Our starting design is an antibody Fv that sits across the helices and tail of a bacterial DUF433 domain-containing protein.

Here is the target: MLALSYPHIEKNENQPARLQRFPRIRVAQIVMDYLAYGWSVEEMCRQHPYLSHAEAHAAMGYYFDHQEEVDQEIREEWEQVQETNNPSVQSPFYSRMKAKGLL

And the starting design: VH: EVQLQQSGAELVKAGASVKLSCPASGLNFKENSLHWVKQRPEQGLEWIGRIYPDDGETKFDPKFQGKATITADTSSNTAYLQLSSLTSEDTAVYYCARKFIGLFDYWGQGTTLTVSS VL: DIQMTQSSSSFSVSLGDRVTITCKATEDINKKLAWYQQKPGSAPRLLISGASYLQTGVPSRFSGSGSGKDYTLSITSLQTEDVATYYCQQYLSEPLTFGGGTKLEIK

Predicted structure:
Amino acid sequence: MLALSYPHIEKNENQPARLQRFPRIRVAQIVMDYLAYGWSVEEMCRQHPYLSHAEAHAAMGYYFDHQEEVDQEIREEWEQVQETNNPSVQSPFYSRMKAKGLL
Amino acid sequence: EVQLQQSGAELVKAGASVKLSCPASGLNFKENSLHWVKQRPEQGLEWIGRIYPDDGETKFDPKFQGKATITADTSSNTAYLQLSSLTSEDTAVYYCARKFIGLFDYWGQGTTLTVSS
Amino acid sequence: DIQMTQSSSSFSVSLGDRVTITCKATEDINKKLAWYQQKPGSAPRLLISGASYLQTGVPSRFSGSGSGKDYTLSITSLQTEDVATYYCQQYLSEPLTFGGGTKLEIK
């Protein structure tokens, strides 16, 4: 039986998937950029110069293979933002998620 | 903590209209969708429709087109369900719920509507 | 529109049993399926998302599986607090639709 692994991605049991090189950066955070702005990997790397194309592609590949896991992490992160912030200004994340029918 | 505190039970005569309320707290009202779900006695759950409070956009299950109207008041953070031309088939518990990335993760306690002849 | 069917409307079960509840969609829903538990007088409670992802606070005796059109919810070692009605729900597209429910009754 082959164990599936993703280059550049670290996934430990009961912990969120993250970049090996920058463990404070979670796959969910990279995916939120994709969901919020519709950025290609190229644009993600332009906006975040520390991020390599290989890492961005690996994160998106992980996401599409593990969508519910990562979606649940996004739900929890968004809920925390809503509880600690009460902005009157609508976020790009909300606007794009609404346009995609994911709200 | 998200809370959906629905209005109390209603007894209404057939042919009339009713407006049920769902005040919401613990969330950014204009950055969420609010949904209504019907449950008749001894029956399953039926999705009625939803509203995006930021611009008032709604969508309904075709079964409820012309029966249900959904509105939201952003000054009071309250979603409403209006049902018209009530019949005995409208006697049910009506839930409001928040959907986020596919899931109904918060539900109101439900409002019981009884339609009398 | 996607219709959801739960083949059994009720099961009469004993404590400690393994129970399997099935749910079928009229088209492939790509694991965009939730399971809810509802006890009398209460709103539904989300148990499982994404066909198999257990929600926080849900006992490990609950599990979900399936793909395509066919999904199952399993309860091992049934407890008294598991007496409820269970609904599947697809969230691939609007209109959102629920299965008809499966009620568990302990004899």

Numbering is sequential along each chain. Heavy-chain CDR-H3 lies against target Arg75, CDR-H1 meets target Trp78, and CDR-H2 offers acidic side chains to target Lys98. The light chain covers target Glu68 and Gln72. Every structure here is a model, and every binding effect is computed, not measured. Each variant builds on the best design so far, our reference.

## Variant 1

We begin with heavy-chain Phe100 to Asn and Leu103 to Val. Both original residues rest on target Arg75, and the phenylalanine also reaches target Trp78, Phe93 and Leu103. When it comes to this pair, predicted binding gets better.

Both smaller residues still touch target Arg75, while light-chain Ser49 and Gln55 gain hydrogen bonds to target Arg75 and Gln72, respectively. Shedding bulk may let the interface resettle, offsetting the lost aromatic packing. We can't credit either mutation alone, and both carry forward.

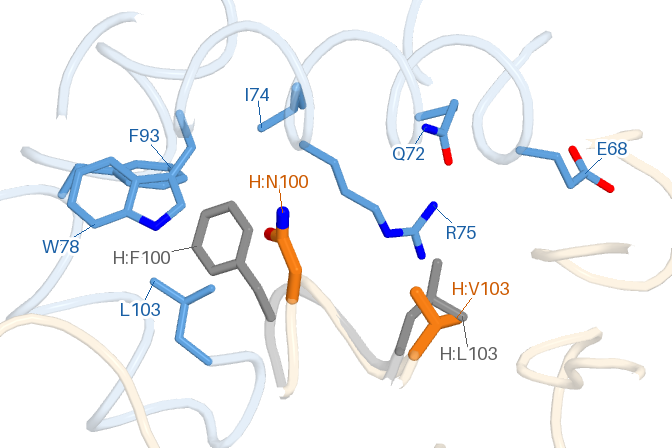
Heavy-chain Phe100 to Asn and Leu103 to Val, old side chains gray and new orange, with target Arg75, Trp78 and Phe93 in blue. Each close-up shows one of several predicted models, with close polar atoms joined by dashes; only those that persist from model to model count as bonds in the text.

## Variant 2

Next come heavy-chain Tyr52 to Trp, Lys99 to Val and Gly102 to Arg, with light-chain Lys32 to Leu. The heavy-chain originals hold the target's tail, and the light-chain lysine pairs with target Asp71. Here, predicted binding goes down sharply.

The variant can't be placed reliably, though crowding and a lost salt bridge are plausible causes.

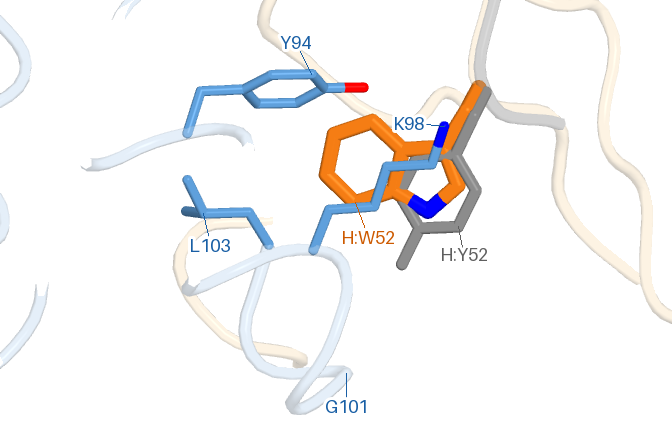
Heavy-chain Tyr52 to Trp, overlaid on the reference pose near target Tyr94, Lys98 and Leu103.

## Variant 3

Heavy-chain Ile101 nestles among target Asp71, Ile74, Arg75 and Met97, and light-chain Ser49 bonds to that arginine. Swap in Ile101 to Thr and Ser49 to Asn, and we end up with a much weaker predicted binder.

No dependable pose emerges. Threonine may be too small and polar for this partly greasy patch.

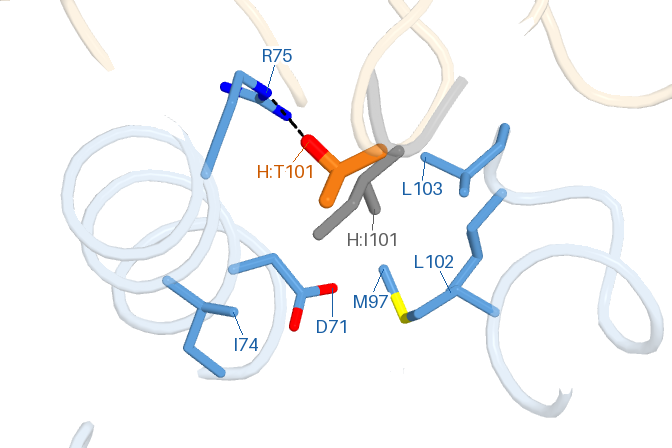
Heavy-chain Ile101 to Thr among target Ile74, Arg75 and Met97.

## Variant 4

Take heavy-chain Asn100 to Thr and light-chain Gln55 to Leu. The asparagine lies on target Arg75, and the glutamine bonds to target Gln72. Against the reference, computed affinity is far lower.

Threonine keeps the arginine contacts, but light-chain positions 49 and 55 lose their hydrogen bonds. Those modest changes don't readily explain so large a drop.

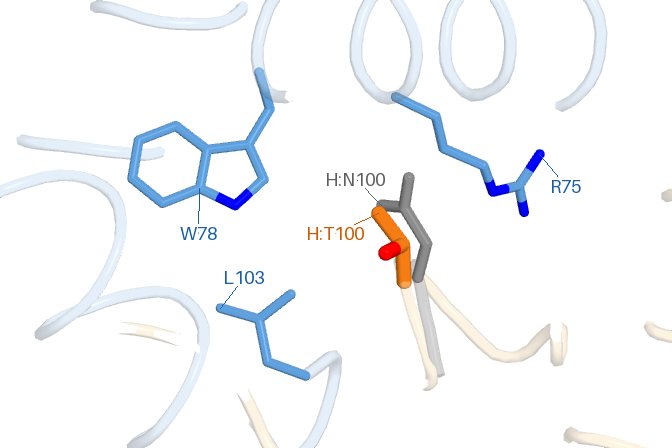
Heavy-chain Asn100 to Thr beside target Arg75 and Trp78.

## Variant 5

Now we combine heavy-chain Glu31 to Thr and Tyr52 to Asp with light-chain Gln55 to Leu and Tyr91 to Asp. In order, the originals meet target Trp78, Leu103, Gln72 and, faintly, Arg75. This variant is predicted to be a much weaker binder.

Its placement is uncertain. Removing the ring that lies on target Leu103 could contribute.

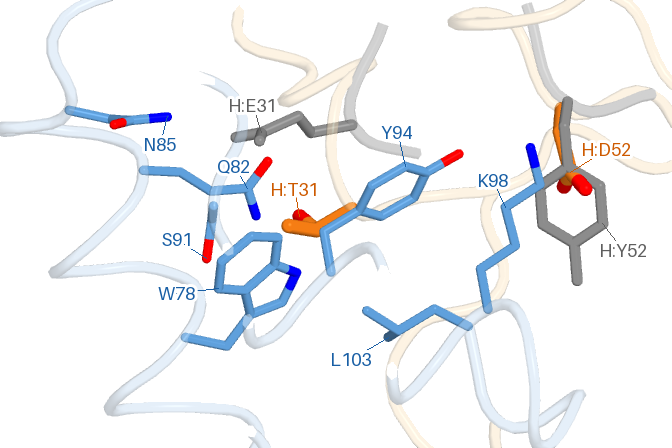
Heavy-chain Glu31 to Thr and Tyr52 to Asp, overlaid on the reference pose near target Trp78, Tyr94 and Lys98.

## Variant 6

The mutations are heavy-chain Glu31 to Gln, Gly102 to Trp and Val103 to Ser, plus light-chain Lys31 to Asn. The originals touch target Trp78, Leu102, Arg75 and, lightly, Glu68, respectively. The prediction is greatly weakened binding.

Without a trustworthy pose, we can only suspect that tryptophan disrupts the glycine's close backbone pairing.

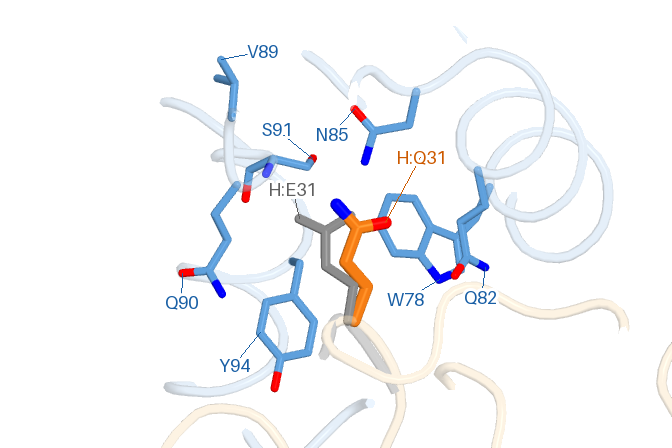
Heavy-chain Glu31 to Gln, overlaid on the reference pose near target Trp78 and Ser91.

## Variant 7

Heavy-chain Asp54 bonds to target Gln90, Tyr94 and Lys98, while heavy-chain Val103 leans on target Arg75. With Asp54 to Val and Val103 to Glu, modelled binding gets much worse.

The geometry is unresolved. Glutamate near arginine sounds attractive, but burying its charge may cost more than it returns.

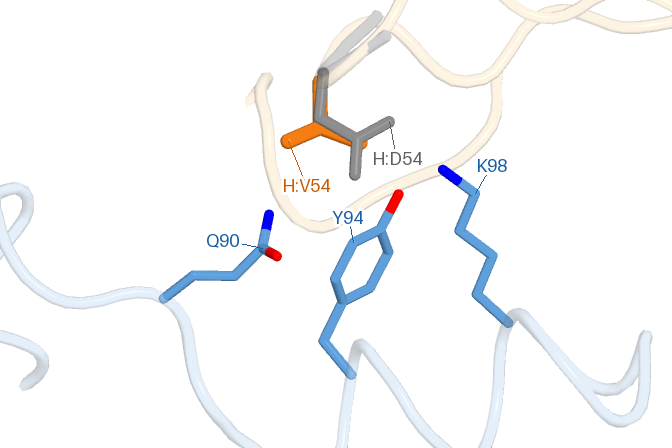
Heavy-chain Asp54 to Val, overlaid on the reference pose near target Gln90, Tyr94 and Lys98.

## Variant 8

Consider heavy-chain Glu31 to Leu, Leu34 to Met and Asn100 to Phe, with light-chain Ser52 to Lys. The glutamate touches target Trp78 and the asparagine target Arg75; the others lack steady contacts. Expected binding goes down steeply.

There is no reliable structure to inspect, but restoring phenylalanine might undo the earlier resettling.

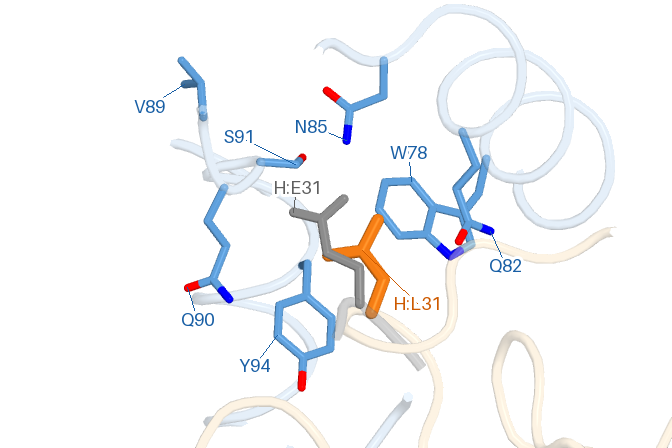
Heavy-chain Glu31 to Leu, overlaid on the reference pose near target Trp78 and Tyr94.

## Variant 9

Swap in heavy-chain Glu31 to Ile, Ser33 to Glu and Asn100 to Leu, plus light-chain Ser52 to Lys. We revisit the contacts with target Trp78 and Arg75, and heavy-chain Ser33 grazes target Leu103. The antibody ends up a far weaker predicted binder.

Its pose is unclear. A charged, longer residue may fit poorly beside the target's tail.

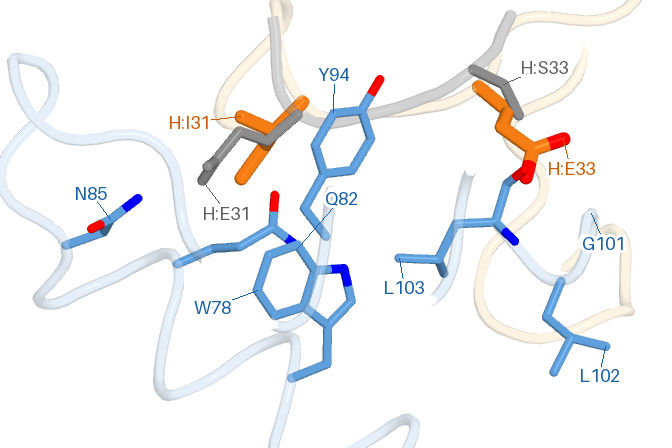
Heavy-chain Glu31 to Ile and Ser33 to Glu, overlaid on the reference pose near target Trp78 and Leu103.

## Variant 10

Here we have heavy-chain Glu31 to Gly, Asn100 to Tyr, Ile101 to Phe and Gly102 to Gln. Between them, the originals engage target Trp78, Arg75 and Leu102. Computed affinity is much lower than the reference's.

No convincing arrangement appears, perhaps because three larger neighbours overfill CDR-H3's space.

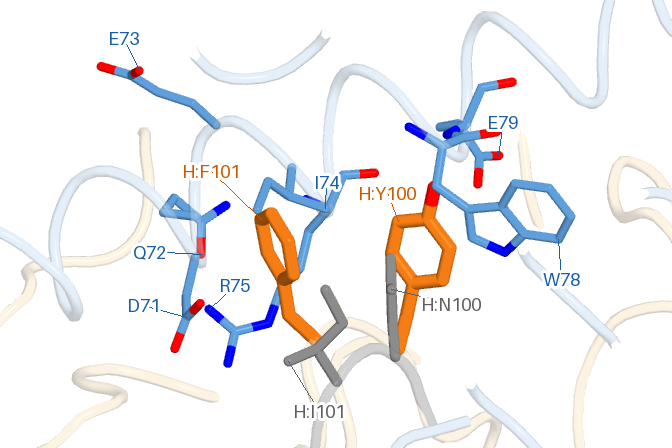
Heavy-chain Ile101 to Phe and Asn100 to Tyr, overlaid on the reference pose near target Ile74, Arg75 and Trp78.

## Variant 11

Heavy-chain Asn28 brushes target Gln82, and heavy-chain Gly102 pairs backbones with target Leu102. With Asn28 to Gln and Gly102 to Phe, the variant is predicted to be a far weaker binder.

We can't trust its pose, but every variant replacing this glycine has fared badly, suggesting little room there.

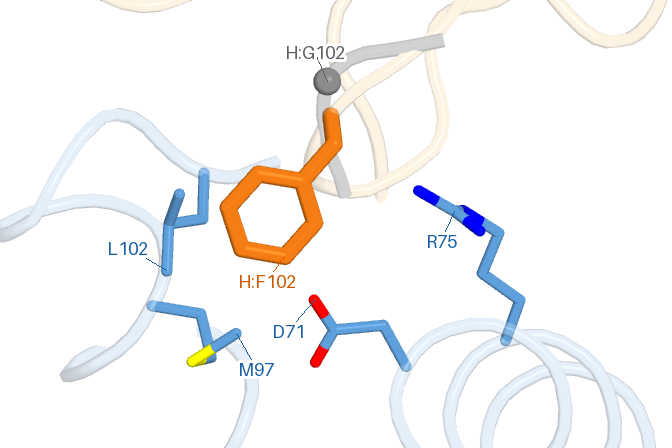
Heavy-chain Gly102 to Phe, overlaid on the reference pose near target Arg75 and Leu102.

## Variant 12

The mutations are heavy-chain Ser33 to Met, beside target Leu103, and Asp54 to Phe, at the salt bridge with target Lys98. The computed verdict is severely weakened binding.

The new contacts are uncertain, though two bulky residues could push the target away.

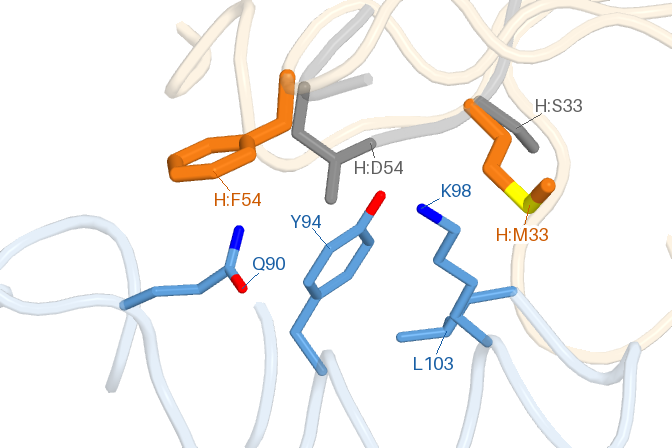
Heavy-chain Asp54 to Phe and Ser33 to Met, overlaid on the reference pose near target Tyr94, Lys98 and Leu103.

## Variant 13

Now take heavy-chain Glu31 to Ile and Asp54 to Pro. Both acids contact target Gln90 and Tyr94. For this pair, predicted binding gets worse.

Isoleucine meets target Trp78, Gln82, Pro87 and Tyr94, while proline trades the aspartate's polar bonds for target Val89. Bonds also form elsewhere, so contacts alone don't explain the decline. Branching or proline's rigidity might strain the fit.

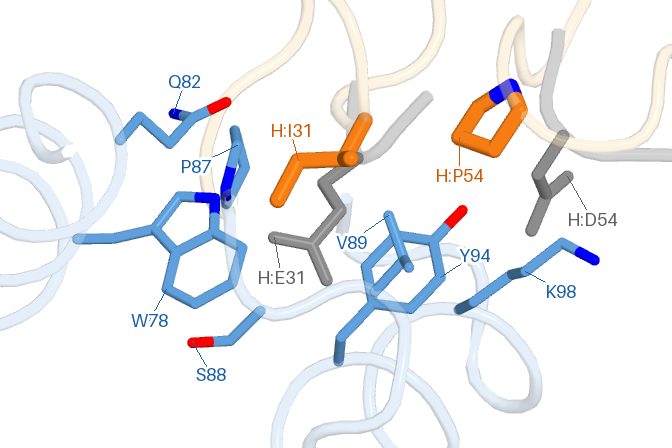
Heavy-chain Glu31 to Ile and Asp54 to Pro with target Trp78, Pro87, Val89 and Tyr94.

## Variant 14

We combine heavy-chain Glu31 to Leu, Tyr52 to Glu and Ile101 to Leu with light-chain Lys31 to Arg. The originals touch target Trp78, Leu103, Ile74 and, marginally, Glu68, respectively. Modelled binding goes down a long way.

No pose is convincing. Losing the tyrosine's hold on the tail is again a suspect.

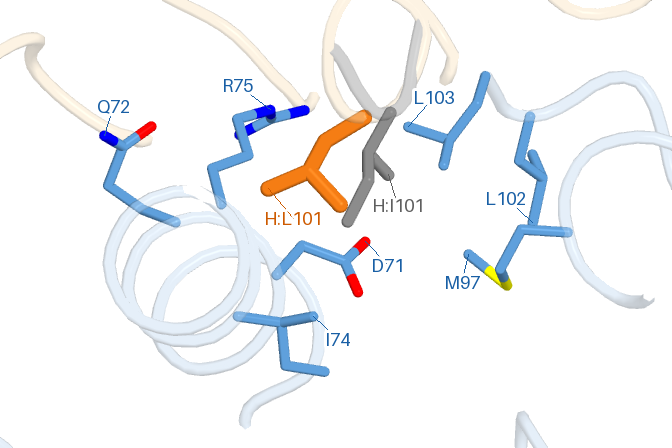
Heavy-chain Ile101 to Leu, overlaid on the reference pose near target Ile74, Arg75 and Met97.

## Variant 15

Swap in heavy-chain Glu31 to Met, Leu34 to Met and Asp54 to Ala, plus light-chain Pro95 to Ser. Both acids contact target Gln90 and Tyr94; the other two have no lasting target contact. We end up with a stronger predicted binder, and all four mutations carry forward.

Heavy-chain Met31 spreads over target Trp78, Gln82, Pro87, Ser88 and Tyr94, and its neighbour Asn32 bonds to the tryptophan. The alanine only skims target Val89 and Tyr94, and the other two mutations still make no steady contact. Flexible methionine may suit this ring-rich surface, though no variant isolates it. Notice that the light-chain bonds gained in variant 1 disappear, so they seem dispensable.

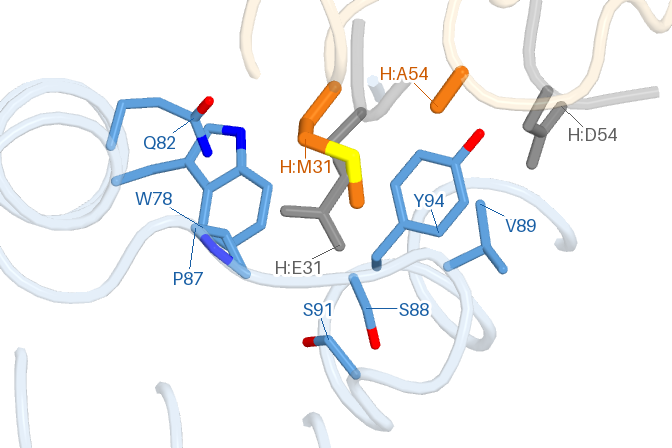
Heavy-chain Glu31 to Met and Asp54 to Ala with target Trp78, Pro87, Val89 and Tyr94.

## What this target wants

The best design is variant 15, which includes variant 1's mutations and is predicted to bind far better than the start.

Its sequence is: VH: EVQLQQSGAELVKAGASVKLSCPASGLNFKMNSMHWVKQRPEQGLEWIGRIYPADGETKFDPKFQGKATITADTSSNTAYLQLSSLTSEDTAVYYCARKNIGVFDYWGQGTTLTVSS VL: DIQMTQSSSSFSVSLGDRVTITCKATEDINKKLAWYQQKPGSAPRLLISGASYLQTGVPSRFSGSGSGKDYTLSITSLQTEDVATYYCQQYLSESLTFGGGTKLEIK

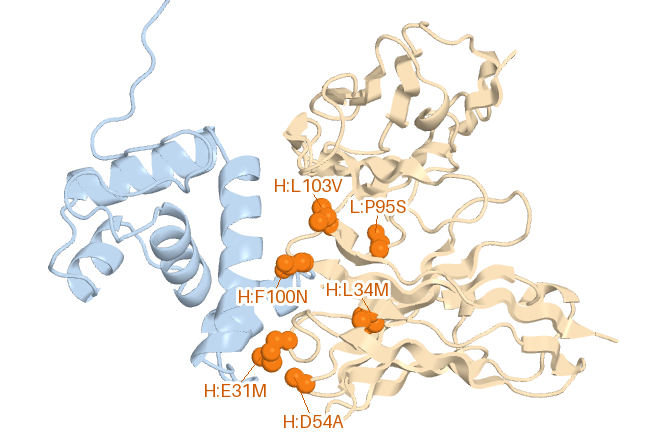
The whole final complex, target pale blue and binder pale orange, with side chains changed from the start as orange spheres.

The predictions favor a compact CDR-H3, with heavy-chain Asn100, Ile101 and Val103 around target Arg75 and heavy-chain Gly102 against the backbone of target Leu102. They favor an aromatic heavy-chain Tyr52 and a small Ser33 beside the target's tail, and flexible, nonpolar heavy-chain Met31 on target Trp78, accompanied by a small heavy-chain Ala54.

Complementary charges surround these contacts. Heavy-chain Asp55 and Glu57 meet target Lys98, heavy-chain Arg98 meets target Glu79, and light-chain Lys32 meets target Asp71.

Because mutations always came in groups, the cautions are tentative. The predictions favor avoiding bulk at heavy-chain positions 33, 54 and 102, keeping acids out of heavy-chain positions 52 and 103, and leaving heavy-chain Ile101 in place.